# Fitting a nanobody around a helix of a Crinkler effector domain

A glutamate on a helix of the target, the Crinkler effector protein N-terminal domain-containing protein of Gonapodya prolifera, stood out at this site: the starting nanobody held it with both an arginine and a tyrosine. All structures and binding outcomes here were computed, and none came from experiment.

Target sequence: MAASTITLACLLLGENVPFEASIDPSSSVNTLKKVIKAELTPKLSEIAANDLKLWKVDVPYAARASITEDTLKEEGVMEPLKKISFYFPDQGSEEHIRVVVRRPQEEAS

Starting nanobody: QVQLVESGGGSVQAGGSLRLSCAASGYISSIYNMAWFRQAPGKGDERVAVIYYEVDLTNYADSVKGRFTISQDNAKNTVYLQMNSLKPEDTALYYCASKTGSGGPGSYDNWGQGTQVTVSS

Structure prediction before any mutation:
Amino acid sequence: MAASTITLACLLLGENVPFEASIDPSSSVNTLKKVIKAELTPKLSEIAANDLKLWKVDVPYAARASITEDTLKEEGVMEPLKKISFYFPDQGSEEHIRVVVRRPQEEAS
Amino acid sequence: QVQLVESGGGSVQAGGSLRLSCAASGYISSIYNMAWFRQAPGKGDERVAVIYYEVDLTNYADSVKGRFTISQDNAKNTVYLQMNSLKPEDTALYYCASKTGSGGPGSYDNWGQGTQVTVSS
Repeated sequence: MAASTITLACLLLGENVPFEASIDPSSSVNTLKKVIKAELTPKLSEIAANDLKLWKVDVPYAARASITEDTLKEEGVMEPLKKISFYFPDQGSEEHIRVVVRRPQEEAS
Repeated sequence: QVQLVESGGGSVQAGGSLRLSCAASGYISSIYNMAWFRQAPGKGDERVAVIYYEVDLTNYADSVKGRFTISQDNAKNTVYLQMNSLKPEDTALYYCASKTGSGGPGSYDNWGQGTQVTVSS
């Protein structure tokens, strides 16, 4: 039984326009990555969904400019096999960014 | 461009089933997402089902989950919406949409004219 869908306001790091991703909360973070990739298509077409990195955040839309790479802590990273309901047990705050999405980082050479 | 034509609408009693079709033509190889939307009188548009081709996923609105199924034919020329256990609240104009371009998140750039579904109690 997954009677409800959660809608999460997301922001691609380095962008200033939020977007929504709707998902069954019993789904994994990996599935959320697929939904995010598809909702942003074709912007992320050359990036495998698994290579996206997601952070749980709680930032009002008005404050979204404060979200930078330096503000994202490793402790906030959403683990790929955890369920969405683990991170978001209810719908939460309206007009807040709930997920930040980052493209894969370049490797150090 | 892409042209979308819906069919299969009609009247049915509550508890019944209908299968809608959305035939796509034109530059269909450029379609990333296909969705079914509905508009009930006095309400805004609701996306009831979507196929995300790039990631091979489908998704549904809560109002139809478990009752509606989106699917496609082998050539991906036609998308279907199988609607089971229909309720009077499902009465709406149903239309399909496709995303093919570089529009922003959640935008669709081709829309069908729709097919009416009426569910009587």

Numbering is sequential along each chain. That glutamate, target E39, formed a salt bridge with binder R47 and a hydrogen bond with binder Y52. CDR2 lay along the helix, while CDR1 and CDR3 met its end.

## Variant 1: V55M + L57R + G103F

Predicted affinity fell sharply, and no reliable pose emerged. Binder V55 and L57 in CDR2 had rested against target K34, while G103 in CDR3 had no steady partner. Arginine beside that lysine may have been repelled, though any of the mutations could be responsible.

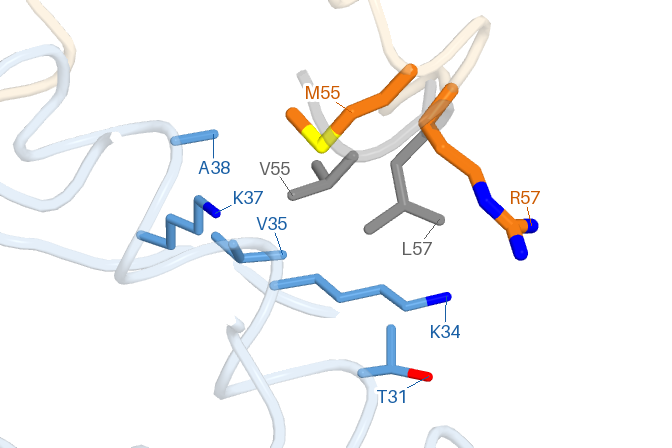
L57R + V55M overlaid on the earlier pose near target K34 and V35, with old side chains gray, new ones orange and target residues blue. Only one of the repeated predictions is pictured each time, with dashes for its possible hydrogen bonds; the discussion ignores those that don't recur across predictions.

## Variant 2: S107E + Y108F

Predicted affinity rose, making this the best design so far, and both mutations were carried forward. Neither CDR3 position touched the target steadily before or after, and binder Y52 lost its packing against target V35. The contacts did not explain the gain.

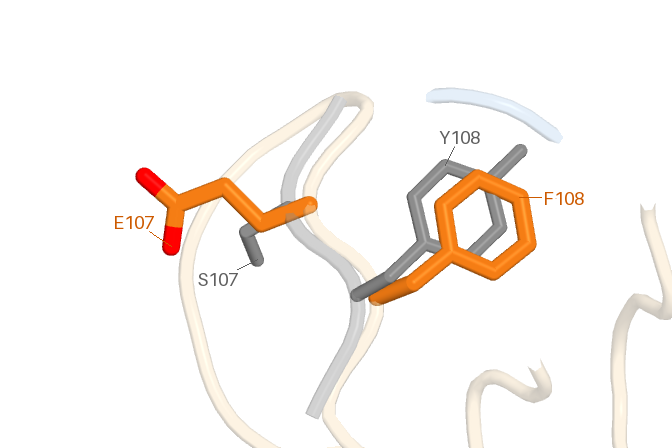
S107E + Y108F, with no target residue near enough to draw.

## Variant 3: Y32L + V55L + G106L

Predicted affinity fell steeply, leaving the pose uncertain. Binder Y32 had covered target T41 and P42, and binder V55 had touched target K34 and K37. Binder G106 had shared a backbone-to-backbone hydrogen bond with target E39, a close approach that leucine might obstruct.

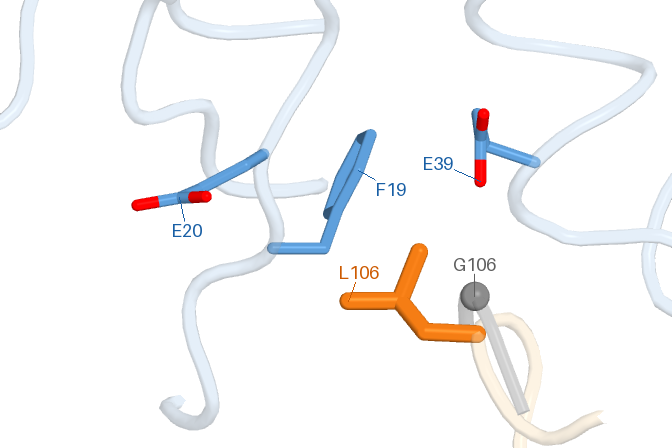
G106L overlaid on the earlier pose beside target F19, E20 and E39.

## Variant 4: L57I + K99R + P105G

There was a large fall in predicted affinity, with no dependable complex to inspect. Binder L57, K99 and P105 had leaned on target K34, T41 and the F19/L40 patch, respectively. Glycine would remove proline's nonpolar ring from that patch and could loosen CDR3.

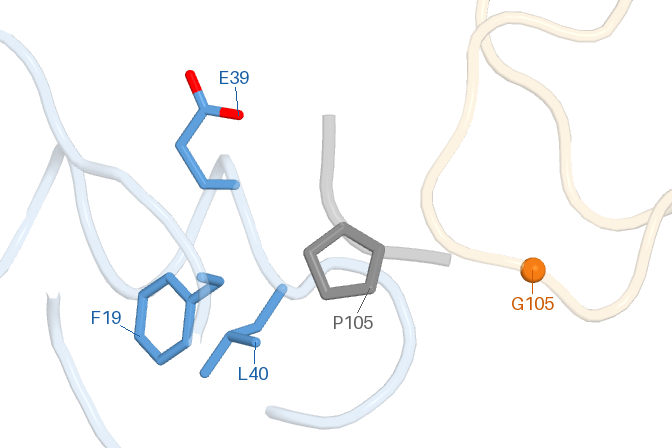
P105G on the earlier pose, near target F19, E39 and L40.

## Variant 5: E54T + N59S + G101Y

Predicted affinity fell a long way, and the nanobody could not be placed reliably. Binder E54 had hydrogen-bonded to target T41 and S45, and binder N59 to the backbone of target S22. The shorter replacements may not have reached, while tyrosine added bulk where binder G101 had grazed target P42.

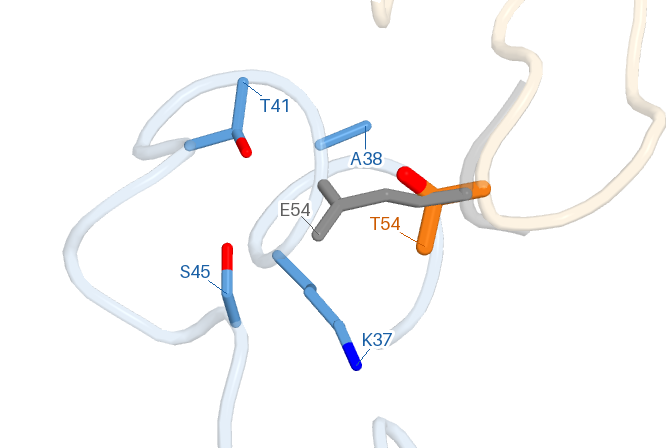
E54T on the earlier pose, beside target T41 and S45.

## Variant 6: N33F + V55D + P105V

Predicted affinity fell heavily, with no trustworthy pose. Phenylalanine cannot reproduce the hydrogen bond from binder N33 to the backbone of target A38. Aspartate might seem suited to target K34 and K37, but binder V55 had probably used their nonpolar stems. P105V also altered the residue facing target F19 and L40.

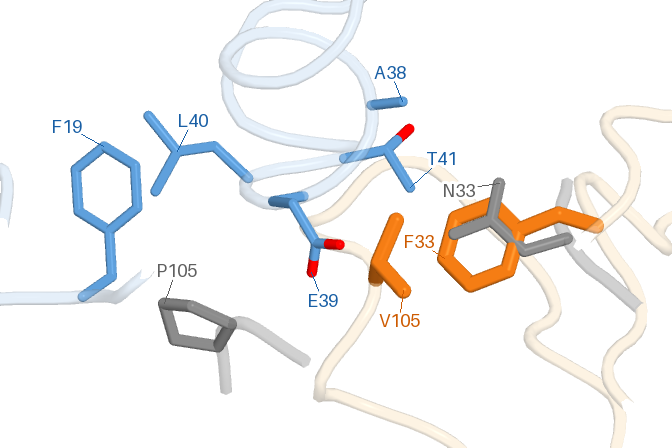
P105V + N33F on the earlier pose, with target F19, A38 and L40.

## Variant 7: Y32V + K99L + G106H

This combination brought a steep fall in predicted affinity and an unresolved interface. Binder Y32 and K99 had both pressed against target T41, and binder G106 had bonded to the backbone of target E39. The mutations may have disturbed the grip around the helix end.

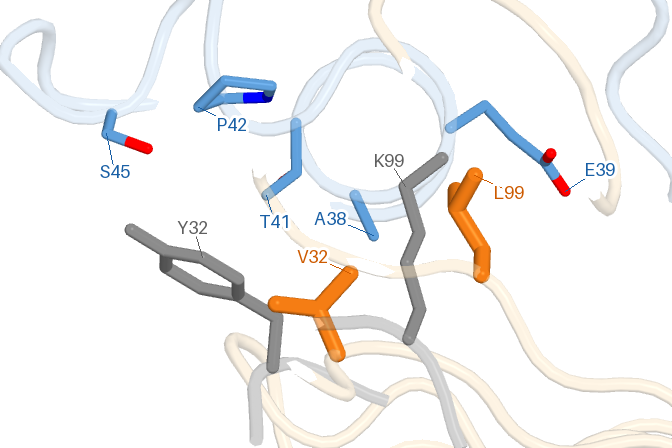
Y32V + K99L beside target E39, T41 and P42.

## Variant 8: Y32F + N33K + L57V

Predicted affinity fell sharply, and the new contacts could not be determined. Y32F kept the ring that had covered target T41 and P42, and L57V shortened a partner of target K34. N33K was chemically the biggest change, putting a long, charged side chain where asparagine had bonded to target A38.

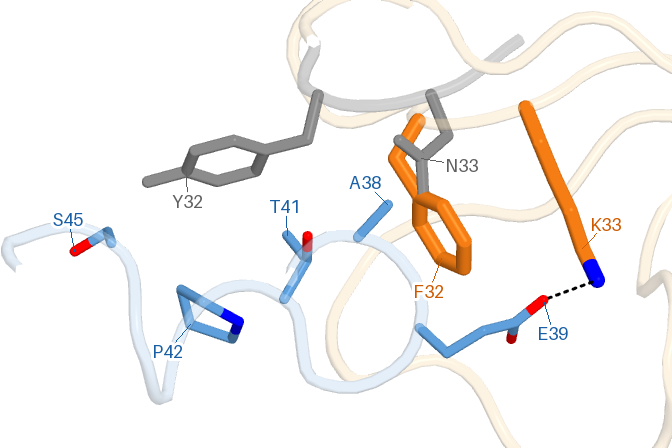
Y32F + N33K near target A38, T41 and P42.

## Variant 9: Y32F + G101A + G106K

Predicted affinity fell far below that of the best design so far, without a credible pose. Binder Y32 lost its hydroxyl, and the glycines near target P42 and E39 gained side chains. Lysine may have hindered the backbone bond to target E39, but Y32F could not be assumed harmless.

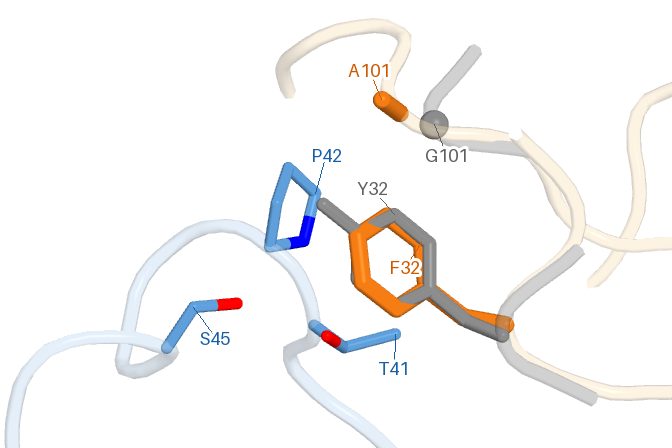
Y32F + G101A beside target T41, P42 and S45.

## Variant 10: I28T + E54D + G101P

The fall in predicted affinity was large, and the pose became doubtful. Aspartate kept the charge of binder E54 but is one carbon shorter, perhaps too short for target T41 and S45. Proline also constrained CDR3 near target P42, whereas binder I28 had made no steady contact.

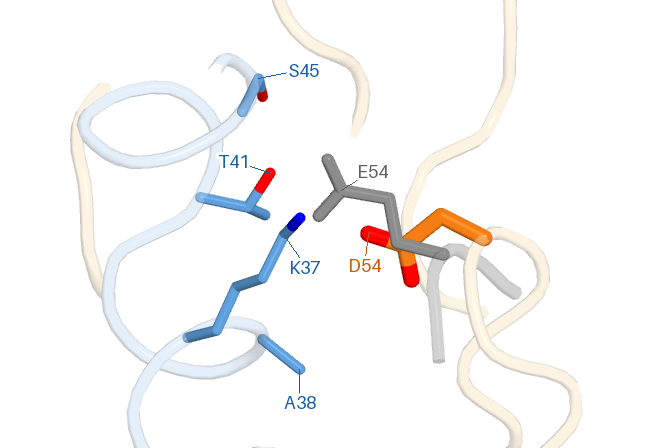
E54D on the earlier pose, near target T41 and S45.

## Variant 11: L57H + P105D + G106L

Predicted affinity fell steeply, with no settled arrangement. Aspartate would be a poor match for the hydrophobic target F19 and L40, where binder P105 had sat. The other mutations may also have upset packing against target K34 and the backbone bond to target E39.

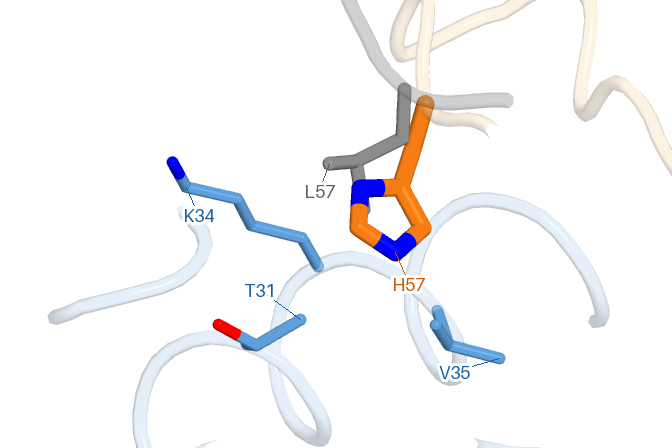
L57H beside target T31, K34 and V35.

## Variant 12: S29A + T100G + G101P

Predicted affinity fell. Binder positions 29 and 100 still lacked steady contacts, and P101 brushed target P42 as glycine had. The contacts offered no explanation, though altered CDR3 flexibility is possible.

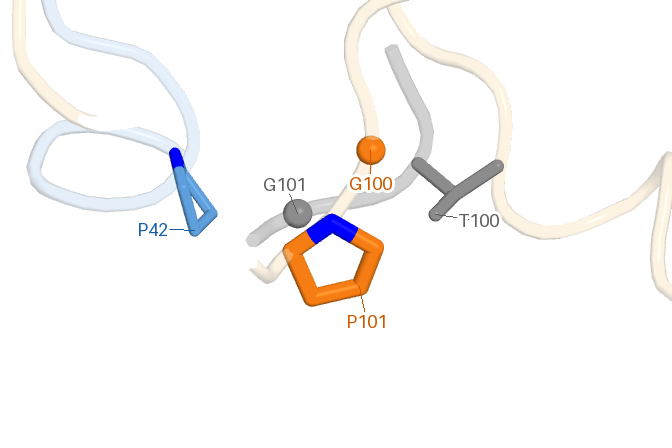
G101P + T100G near target P42.

## Variant 13: E54Y + L57W + G101M

Predicted affinity fell greatly, and no convincing complex was modelled. Large aromatics replaced the hydrogen-bonding partner of target T41 and S45 and the leucine against target K34, possibly crowding CDR2 off the helix. Methionine added further bulk near target P42.

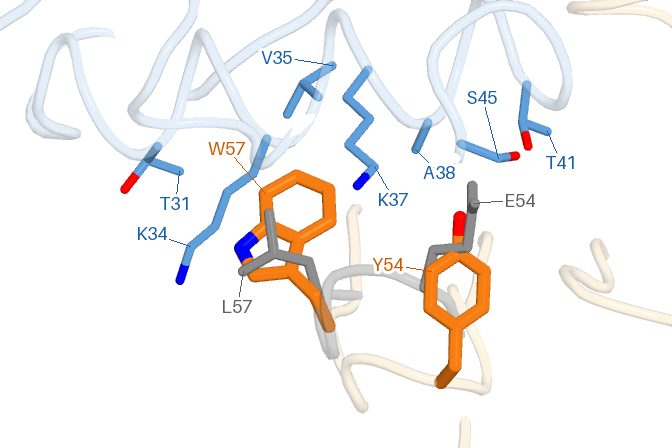
E54Y + L57W on the earlier pose, along target K34, T41 and S45.

## Variant 14: Y32V + V55Q

With this pair, predicted affinity fell sharply and placement became unreliable. Valine offers less surface than the tyrosine that had covered target T41 and P42. Glutamine is longer and more polar than the valine against target K34 and K37. Either could have weakened packing.

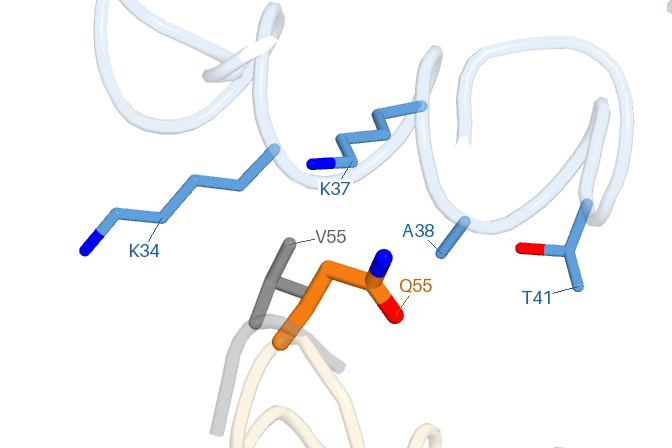
V55Q near target K34, K37 and A38.

## Variant 15: I28T + Y32P + L57K

Predicted affinity fell by a wide margin, leaving no dependable pose. Proline removed the aromatic ring over target T41 and P42 and may have bent CDR1, while L57K could have met like charge at target K34. Binder I28 had no steady contact to lose.

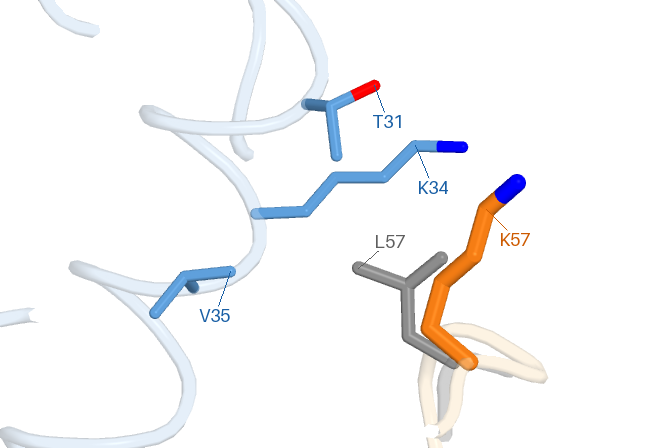
L57K on the earlier pose, beside target T31, K34 and V35.

## Variant 16: Y32H + E54P + N59I

A large fall in predicted affinity came with an uncertain interface. Proline and isoleucine side chains cannot make the hydrogen bonds that CDR2 had formed with target T41, S45 and S22. Histidine also offered target P42 a smaller, more polar ring.

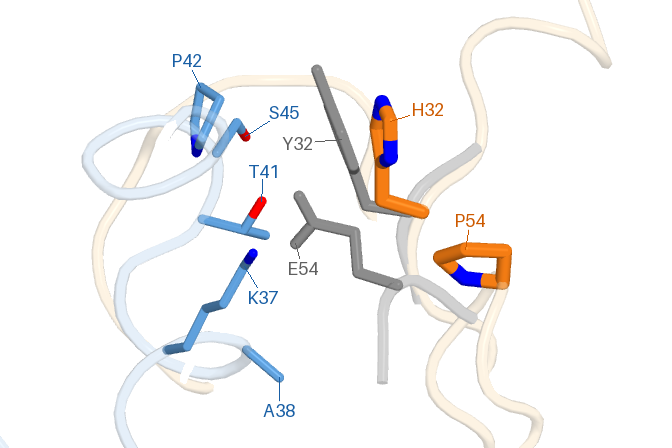
E54P + Y32H on the earlier pose, near target T41, P42 and S45.

## Variant 17: T100G + G101D + P105A

Predicted affinity rose, and this replaced variant 2 as the best design so far. Binder G100 newly grazed target P42, as D101 continued to do, while A105 kept target F19 but lost L40. Elsewhere, binder Y52 regained target V35, and binder K65 hydrogen-bonded to the backbone of target A3. The nanobody may have settled differently, but no single mutation could be credited.

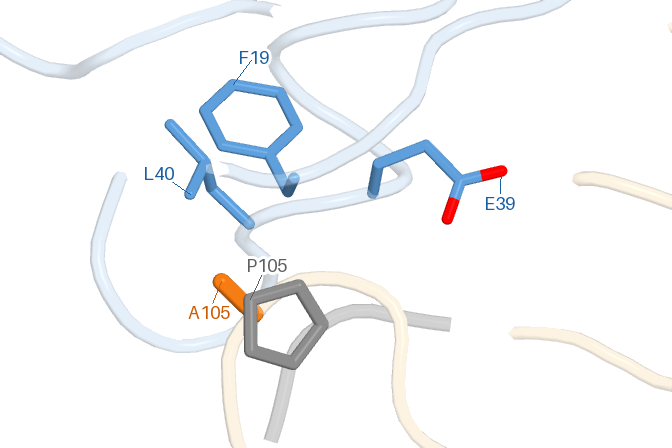
P105A beside target F19, E39 and L40.

## Variant 18: I28T + T58I + A105P

Predicted affinity rose again, and all three mutations entered the best design so far. The restored proline touched target L40 as well as F19. Binder K99 gained a hydrogen bond to the backbone of target E39, while binder K65 lost its bond to target A3. Fuller hydrophobic packing may have helped, although I28T and T58I, which made no steady contacts, could have acted indirectly.

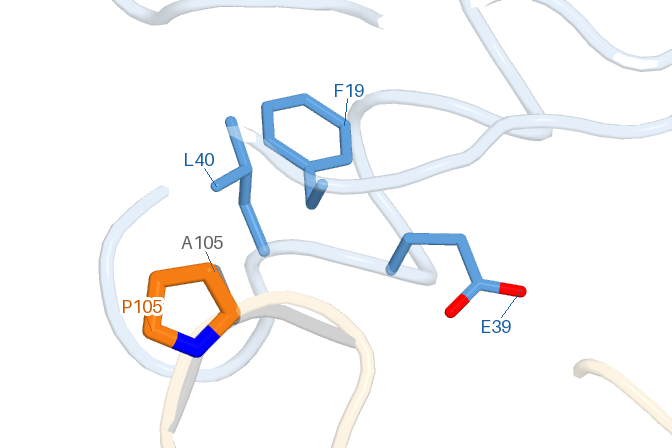
A105P beside target F19, E39 and L40.

## Variant 19: Y53L + E54A + D101E

Predicted affinity fell steeply, with no reliable pose. Alanine removed the carboxylate that had bonded to target T41 and S45, a plausible cause. Binder Y53 had no steady partner and D101 only brushed target P42, but either might have supported loop shape.

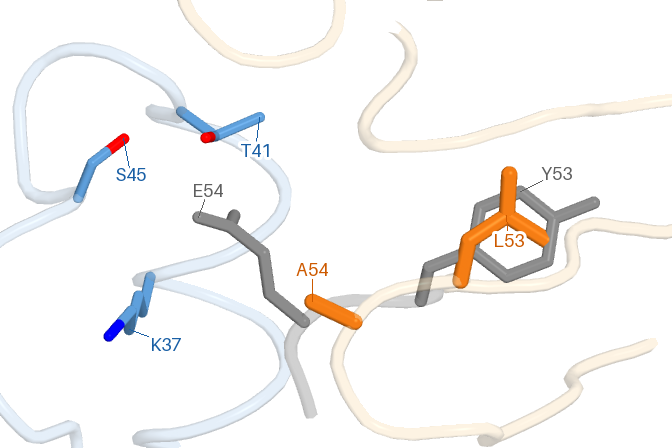
E54A + Y53L on the earlier pose, near target K37, T41 and S45.

## The final design and what this target wants

Variant 18 was the overall best, with predicted affinity far above the start. It carried I28T + T58I + T100G + G101D + S107E + Y108F.

Final sequence: QVQLVESGGGSVQAGGSLRLSCAASGYTSSIYNMAWFRQAPGKGDERVAVIYYEVDLINYADSVKGRFTISQDNAKNTVYLQMNSLKPEDTALYYCASKGDSGGPGEFDNWGQGTQVTVSS

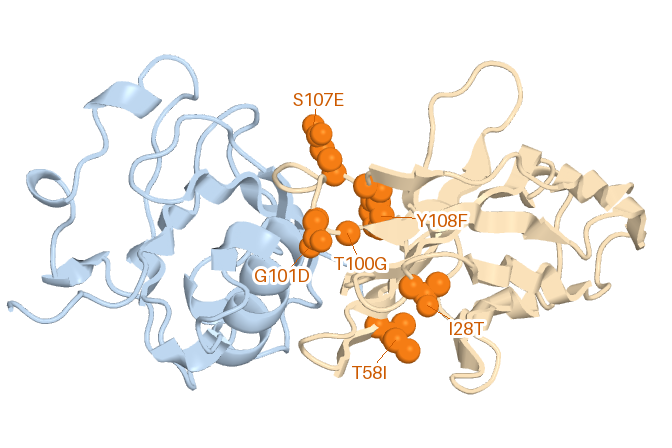
The whole final complex, with the target pale blue, the binder pale orange and side chains that differ from the start as orange spheres.

The predictions favored surrounding target E39 with a positive charge at binder R47, a hydrogen-bonding aromatic at Y52, and bonds to its backbone from K99 and G106. They favored medium-sized aliphatics, V55 and L57, against target K34, and tyrosine at binder 32 over target T41 and P42. Polar anchoring came from binder E54 to target T41 and S45, binder N33 and N59 to the target backbone, and binder D62 to target T5. Target F19 and L40 suited a compact nonpolar residue at binder 105, where proline reached both and alanine only F19.

The predictions argued against disturbing this core. Every variant that altered binder Y32, E54, V55 or L57 fell sharply in predicted affinity, as did those giving G106 a side chain, although each carried several mutations. The predicted gains came from variants that kept those residues and mostly changed positions at or beyond the interface rim, especially in CDR3.